The binder covered a surface of a transporter substrate-binding domain-containing protein from Spartinivicinus, where loops, strands and short helical stretches presented a mixture of aromatic, aliphatic and charged side chains. All structures and outcomes described here came from a structural model and, though plausible, have not been verified by measurement.

Target sequence: MSVTTLTCANSFTVGVEDIDYYPFYRYKNKEYSGAAYDILEAFAKKNNYTFTYKGMPITRLLKSYLNGEVDFKFPDNIYWGQQDKKNYSVTYSQPVLKFIDGGLVKPENKGKGIEWLKRLGTLRGFTAWDYLDLIKAKKISLRGVSSLDSLIKQVVSDRLDAAYFNVHVASYYLKHELNKEGVVIFDESLPHTKSNYHLSSIKHAKIINQFNQFLLEEQTSIKKIIEKYELD

Starting binder, an 80-residue minibinder: MEDEKAAREQIREKAQTIVDGYEENGGKFTREQAHLFLDLIQLAKEKGFEETAESLSSQLSSADTYEEEIQILKDFLASS

The two are predicted to dock like this:
Amino acid sequence: MSVTTLTCANSFTVGVEDIDYYPFYRYKNKEYSGAAYDILEAFAKKNNYTFTYKGMPITRLLKSYLNGEVDFKFPDNIYWGQQDKKNYSVTYSQPVLKFIDGGLVKPENKGKGIEWLKRLGTLRGFTAWDYLDLIKAKKISLRGVSSLDSLIKQVVSDRLDAAYFNVHVASYYLKHELNKEGVVIFDESLPHTKSNYHLSSIKHAKIINQFNQFLLEEQTSIKKIIEKYELD
Amino acid sequence: MEDEKAAREQIREKAQTIVDGYEENGGKFTREQAHLFLDLIQLAKEKGFEETAESLSSQLSSADTYEEEIQILKDFLASS
Repeated sequence: MSVTTLTCANSFTVGVEDIDYYPFYRYKNKEYSGAAYDILEAFAKKNNYTFTYKGMPITRLLKSYLNGEVDFKFPDNIYWGQQDKKNYSVTYSQPVLKFIDGGLVKPENKGKGIEWLKRLGTLRGFTAWDYLDLIKAKKISLRGVSSLDSLIKQVVSDRLDAAYFNVHVASYYLKHELNKEGVVIFDESLPHTKSNYHLSSIKHAKIINQFNQFLLEEQTSIKKIIEKYELD
Repeated sequence: MEDEKAAREQIREKAQTIVDGYEENGGKFTREQAHLFLDLIQLAKEKGFEETAESLSSQLSSADTYEEEIQILKDFLASS
């Protein structure tokens, strides 16, 4: 009777983004890692599920997910891709990880406020939604740069007043990749966006409900994971 | 006429921005840059270029890597 408890019938594929967005998640060399991985693996272990993580470019990931080629998608959000999703019944988990897109400034400029900010940097082509009206009114200039590294360097060298970027990704990169912790920091007095990453499924609403219960019951373990990745 | 020409140029400029960002960043993307592929498809739809949007969506969603997606955009830019 006991041998069947190892059945791979509880094996599922999680479609994930093929990018490095550490500490939230990273897909590299066909391996998934980061805070999301640890949370999902803890859930899988508790429920005797086996998750396989399939990294894909974002465009292919959305199509593969909607076509039923993967069982779950992470990250997801009810506000993303609404037109493409309108004919599908997507079930979303409760929030898994919180994120902030915001202004990063030199420490001596923290708290000087929006009136001080004249030169904003973003990644080229990215829309800084929190600042659109100010840019349109020419109260703030916008410079698009090619990389996070260049963006940080231009703030440090006073060619930009602030960088607009994911706060946790930038802070983790500064501390652990550049060994320059704190040379720019998040200024919450500037316009910013707070939102969440969710796990979703079209095919497995019941498993999403189990995952929601896991998030509720295992708050202490999840808090430790979040602290491990400096996402608190 | 001028509106259609301007819209076509906006679509091409966004595609060029994606290609340039990939090459300038040494073949690496952040999530923000990777999302621009979706933004490009949506821009084409919003500007009424439905056939272009569907062609780009079909080709891009069939790619296994961002390198393949970049080549698709380069081919798009070369075709005028």

Helix 2 of the binder ran across the site, meeting target Y21, I58 and F126, while helix 1 lay against target R124 and helices 3 and 4 lay near target P57 to K63. Every mutation was made in the binder, and each variant was built on and compared with the incumbent, the best design up to that point.

## Variant 1: L36V

L36, in helix 2, rested against target G125. With L36V, the predicted association with the target deteriorated. Valine still touched G125, but its shorter, β-branched side chain may have covered the glycine less well, and it generally suits a helix less than leucine does. Leucine was retained.

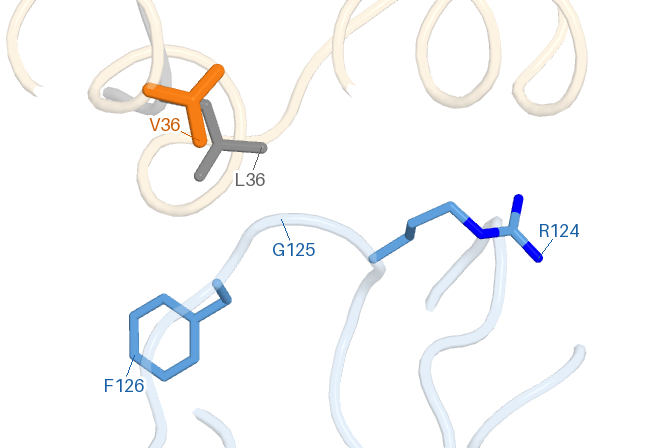
L36V beside target R124, G125 and F126, with the old side chain in gray, the new one in orange and target residues in blue. Here and below, any dashes link polar atoms that lie close in one sampled model; the text counts only contacts that most of the models share.

## Variant 2: S62D

S62, in helix 3, only grazed target R60. The call for S62D was that predicted binding stayed flat. Aspartate formed a salt bridge with target K63, perhaps too exposed to water to yield a net gain, and was not adopted.

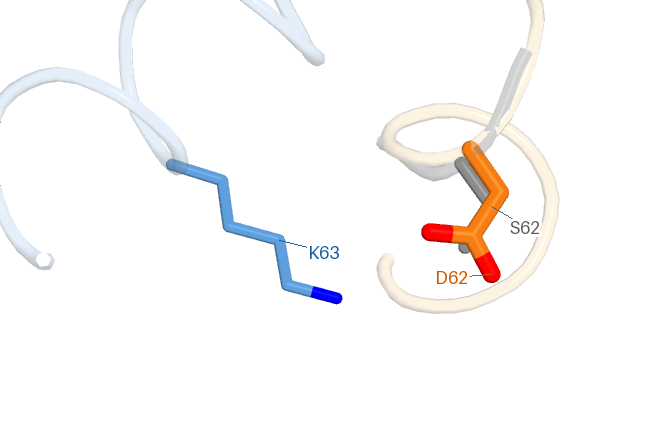
S62D with target K63.

## Variant 3: T17I

T17, in helix 1, lay against target R124. T17I was evaluated for its effect on binding, and the prediction was favorable. Isoleucine kept the same partner, probably offering a better nonpolar surface to the aliphatic part of the arginine. This variant became the incumbent.

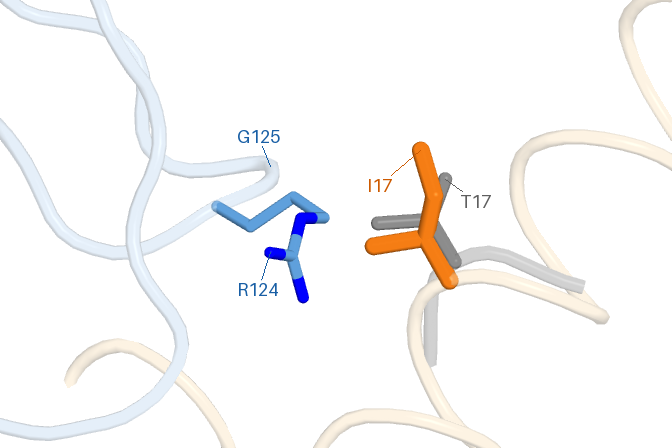
T17I with target R124 and G125.

## Variant 4: L60Q

L60, in helix 3, was in contact with target T59. Modelled binding under L60Q was severely impaired. Glutamine kept that contact and added a hydrogen bond to T59, but the interface shifted elsewhere. Among other changes, binder E24 lost its salt bridge to target R124, and binder L38 left target I58. A polar residue here may have disturbed the hydrophobic packing that positioned the helices. The mutation was discarded.

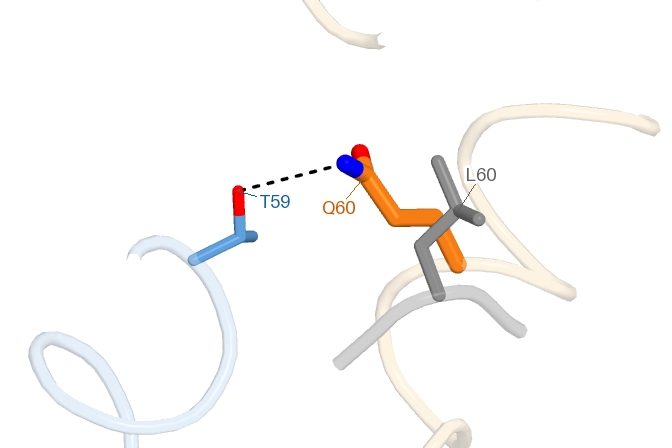
L60Q with target T59.

## Variant 5: L38F and Y66R

L38, in helix 2, touched target I58 and T59. Y66, in helix 4, lay across target D18, I19 and P57 and hydrogen-bonded to the I58 backbone. The predicted grip of the double variant neither tightened nor loosened. F38 additionally reached target L62, while R66 traded the tyrosine's contacts for a hydrogen bond to the target D18 backbone. A gain may have offset a loss, but the mutations were not separated, and neither was kept.

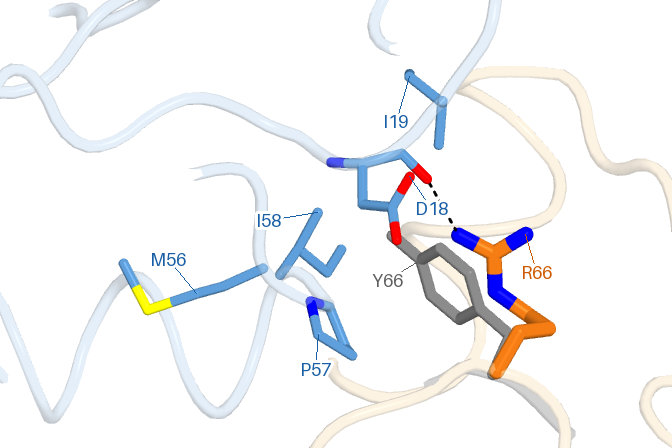
Y66R with target D18, I19, P57 and I58.

## Variant 6: E32M and E69L

E32, in helix 2, hydrogen-bonded to target Y21 and touched F126 and F165, close to the like charge of target D101. E69, in helix 4, adjoined target P57. With both mutations, the modelled association seemed to hold. M32 met target L123, F126 and F165, and L69 stayed against P57. Relief of the charge repulsion may have been balanced by loss of the Y21 hydrogen bond. The incumbent stood.

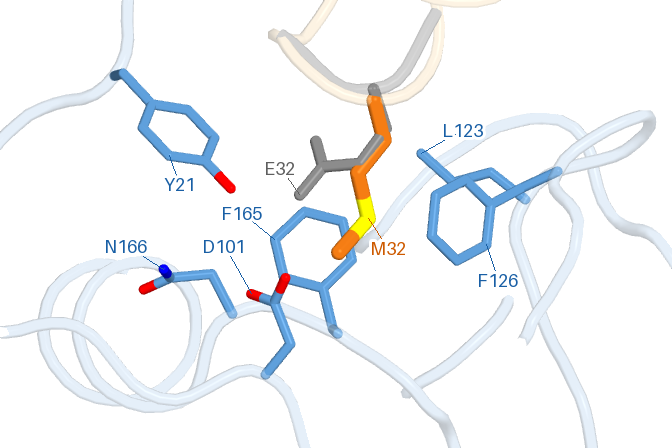
E32M with target Y21, D101, L123, F126 and F165.

## Variant 7: F29M and K45R

In the incumbent, F29, in the loop before helix 2, only brushed target I19, and K45, in helix 2, made marginal contact with target D84. For F29M with K45R, the call was that predicted binding went up. M29 settled against I19 and R45 formed a salt bridge with D84, while binder E32 moved away from target D101. Methionine's flexibility or arginine's reach could each have helped, so neither could be credited alone. Both were carried forward.

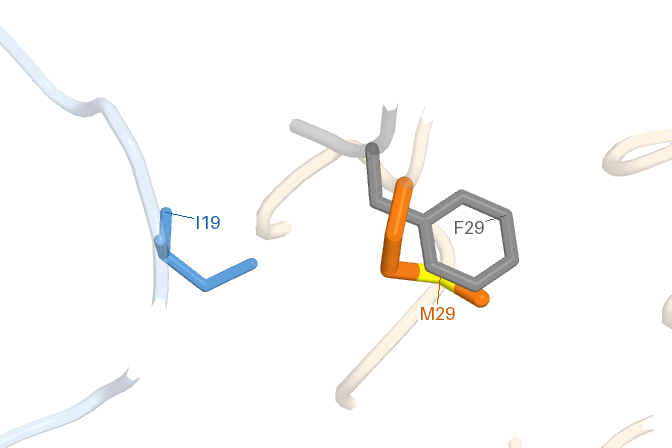
F29M with target I19.

## Variant 8: Q42A

Q42, in helix 2, made only glancing contact with target Q83. Q42A was assessed for binding, and the computed effect was neutral. Alanine had no persistent partner on the target, suggesting that the glutamine had contributed little. It was not adopted.

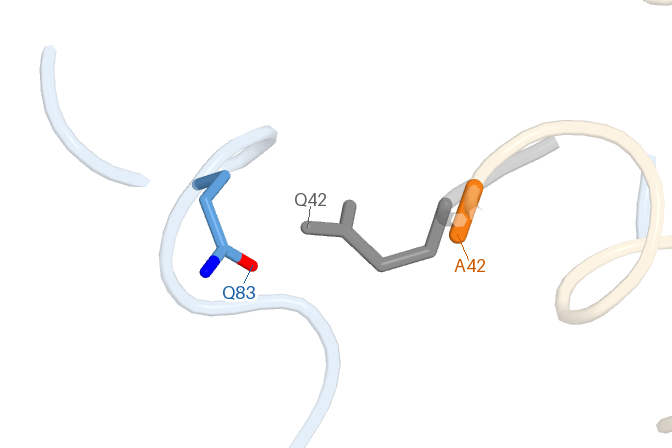
Q42A near target Q83.

## Variant 9: S58Q

S58, in helix 3, had no lasting contact with the target. Predicted binding under S58Q was preserved. The longer glutamine found no steady partner either, which probably explained the indifference, and serine remained.

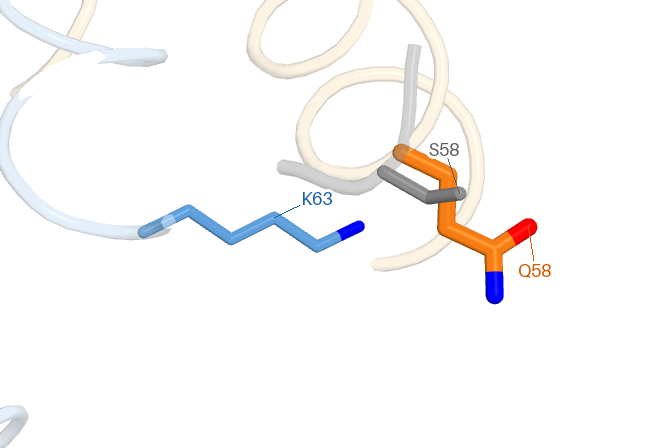
S58Q near target K63.

## Variant 10: S61F

S61, in helix 3, sat against target T59 and K63. The modelled grip of the S61F variant loosened. Phenylalanine touched the same residues, but a bulky ring was probably a poor fit beside these polar side chains. The incumbent was unchanged.

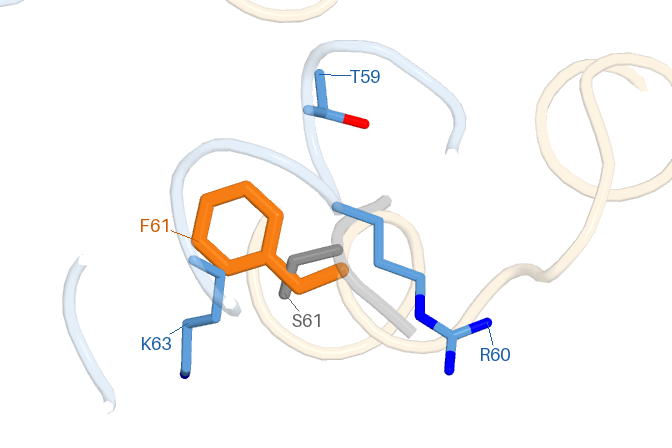
S61F with target T59, R60 and K63.

## Variant 11: R31Q and L36M

R31, in helix 2, formed a salt bridge with target E17, hydrogen-bonded to Y25 and touched I19 and Y21, while binder L36 covered target G125. With R31Q and L36M, the predicted association appeared to hold steady. Q31 hydrogen-bonded to target E17, Y25 and Y197, and M36 extended from G125 to F126. The new polar network may have replaced the salt bridge, and methionine preserved the reach that valine had lacked, although compensation between the mutations was also possible. Neither was retained.

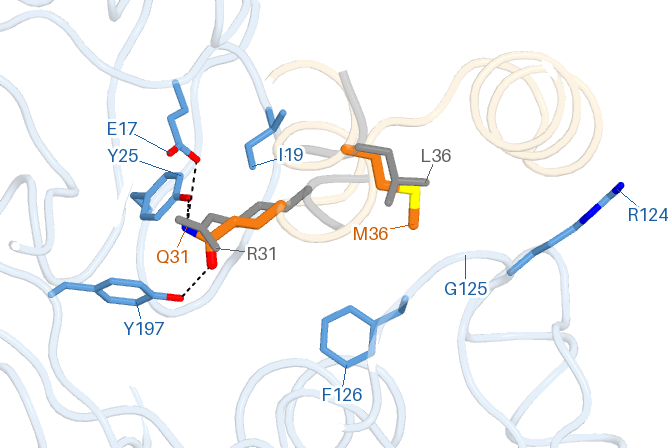
R31Q and L36M with target E17, I19, Y25, G125, F126 and Y197.

## Variant 12: H35W

H35, in helix 2, leaned on target I58. The call for H35W was a rise in predicted binding. Tryptophan kept I58 and also engaged target W80, its larger ring presumably burying more hydrophobic surface between them. This variant became the incumbent.

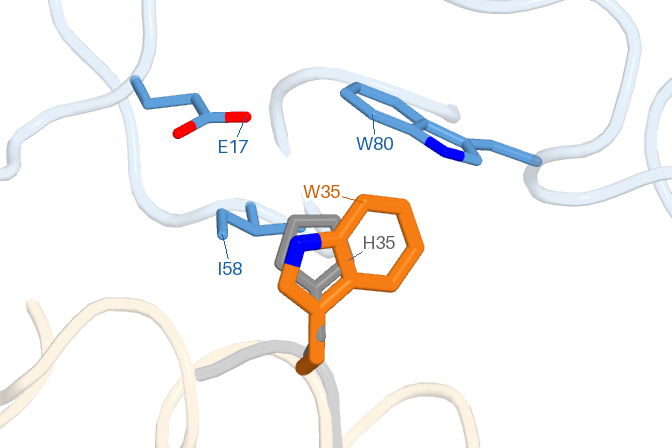
H35W with target E17, I58 and W80.

## Variant 13: G21N

G21, in helix 1, lay just within reach of target R124 and S146. G21N was evaluated, and its predicted effect on binding was neutral. Asparagine hydrogen-bonded to both the side chain and backbone of R124, but binder Y66 lost its bond to the target D18 backbone. The new bonds may have done little more than replace those to water. Glycine was kept.

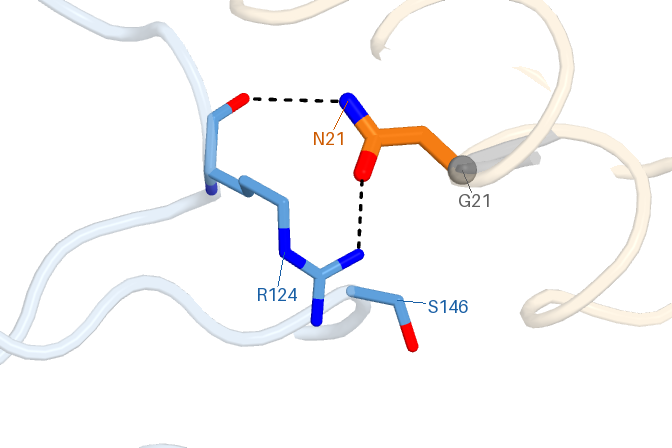
G21N with target R124 and S146.

## Variant 14: S61G

In the incumbent, binder S61 contacted target K63. Computed binding under S61G was maintained. Glycine only skimmed target T59, R60 and K63. Taken with S61F, this suggested that the position needed to stay small more than it needed to make contact. The mutation was not adopted.

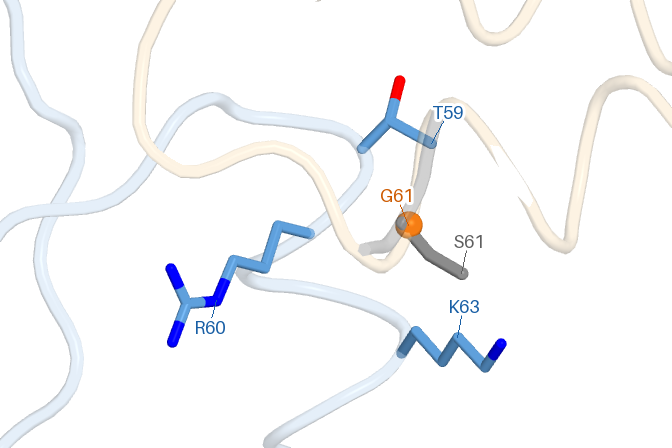
S61G with target T59, R60 and K63.

## Variant 15: R31I

Binder R31 paired with target E17, hydrogen-bonded to Y25 and lay against I19, Y21 and W80. The predicted grip of the R31I variant slackened. Isoleucine touched target E17, I19, Y21 and I58 but made neither polar bond. Since the variant containing Q31 had held, the likely cost was leaving E17 and Y25 without a hydrogen-bonding partner, more than losing the charge itself. Arginine stayed.

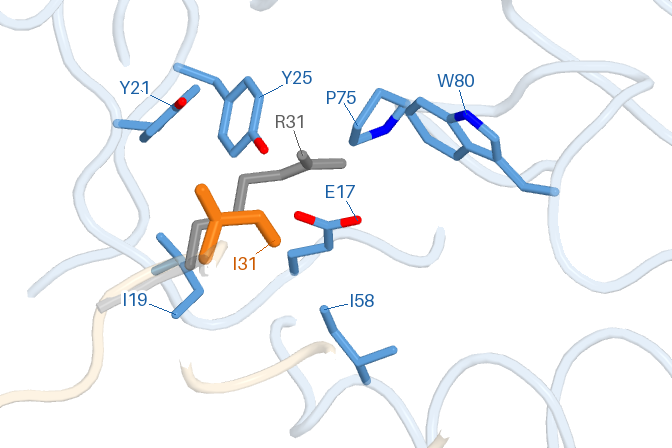
R31I with target E17, I19, Y21, Y25, I58 and W80.

## Variant 16: D64N

D64, in the loop after helix 3, formed a salt bridge with target R60. With D64N, the modelled association seemed unchanged. Asparagine hydrogen-bonded to R60, so a neutral polar partner apparently sufficed. The incumbent stood.

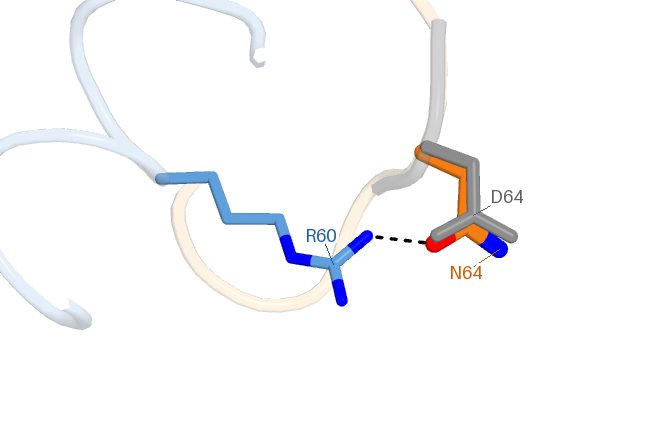
D64N with target R60.

## Variant 17: L60V

Binder L60 bore on target T59. For L60V, the call was that predicted binding remained level. Valine kept the T59 contact; elsewhere, binder S57 gained a hydrogen bond to target K63, and binder R45 lost its salt bridge to target D84. The contrast with L60Q suggested that nonpolar character mattered more here than length. Leucine was retained.

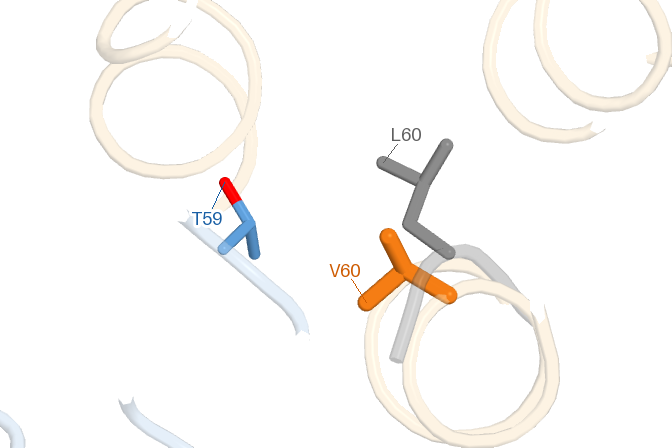
L60V with target T59.

## Final design and requirements of the site

The best design was variant 12, which combined T17I, F29M, H35W and K45R. Its predicted binding was far better than that of the starting design, and its interface was modelled with confidence.

Final sequence: MEDEKAAREQIREKAQIIVDGYEENGGKMTREQAWLFLDLIQLAREKGFEETAESLSSQLSSADTYEEEIQILKDFLASS

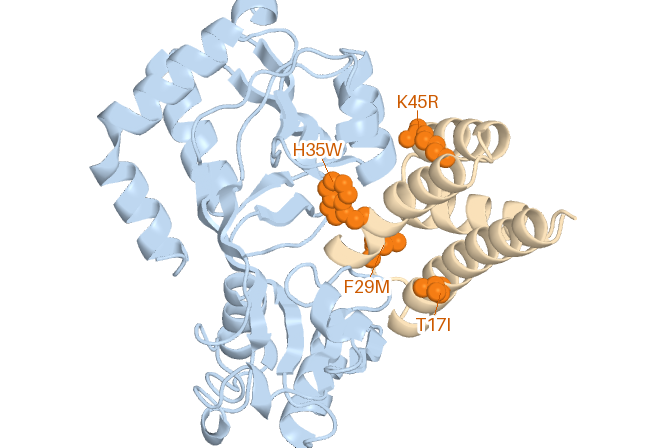
The final complex, with the target in pale blue, the binder in pale orange and side chains that differ from the start as orange spheres.

Helix 2 carried most of the interface. The predictions favored a large aromatic at binder position 35, spanning target I58 and W80, and a hydrogen-bond donor at 31 for target E17 and Y25. They also favored leucine-like reach at 36 over target G125, isoleucine over threonine at 17 against target R124, and a nonpolar residue at 60 beside target T59. M29 and R45 were favored only as a pair. Binder E32 and Y66 made broad contacts, but their replacement was tolerated in double variants, so their individual importance remained unresolved.

The predictions disfavored glutamine at binder position 60 most strongly, and also isoleucine at 31, valine at 36 and a bulky ring at 61. Additional polar bonds from positions 21 and 62 brought no predicted benefit. Overall, the model favored fuller nonpolar contact at selected positions, provided that target E17 and Y25 kept a polar partner.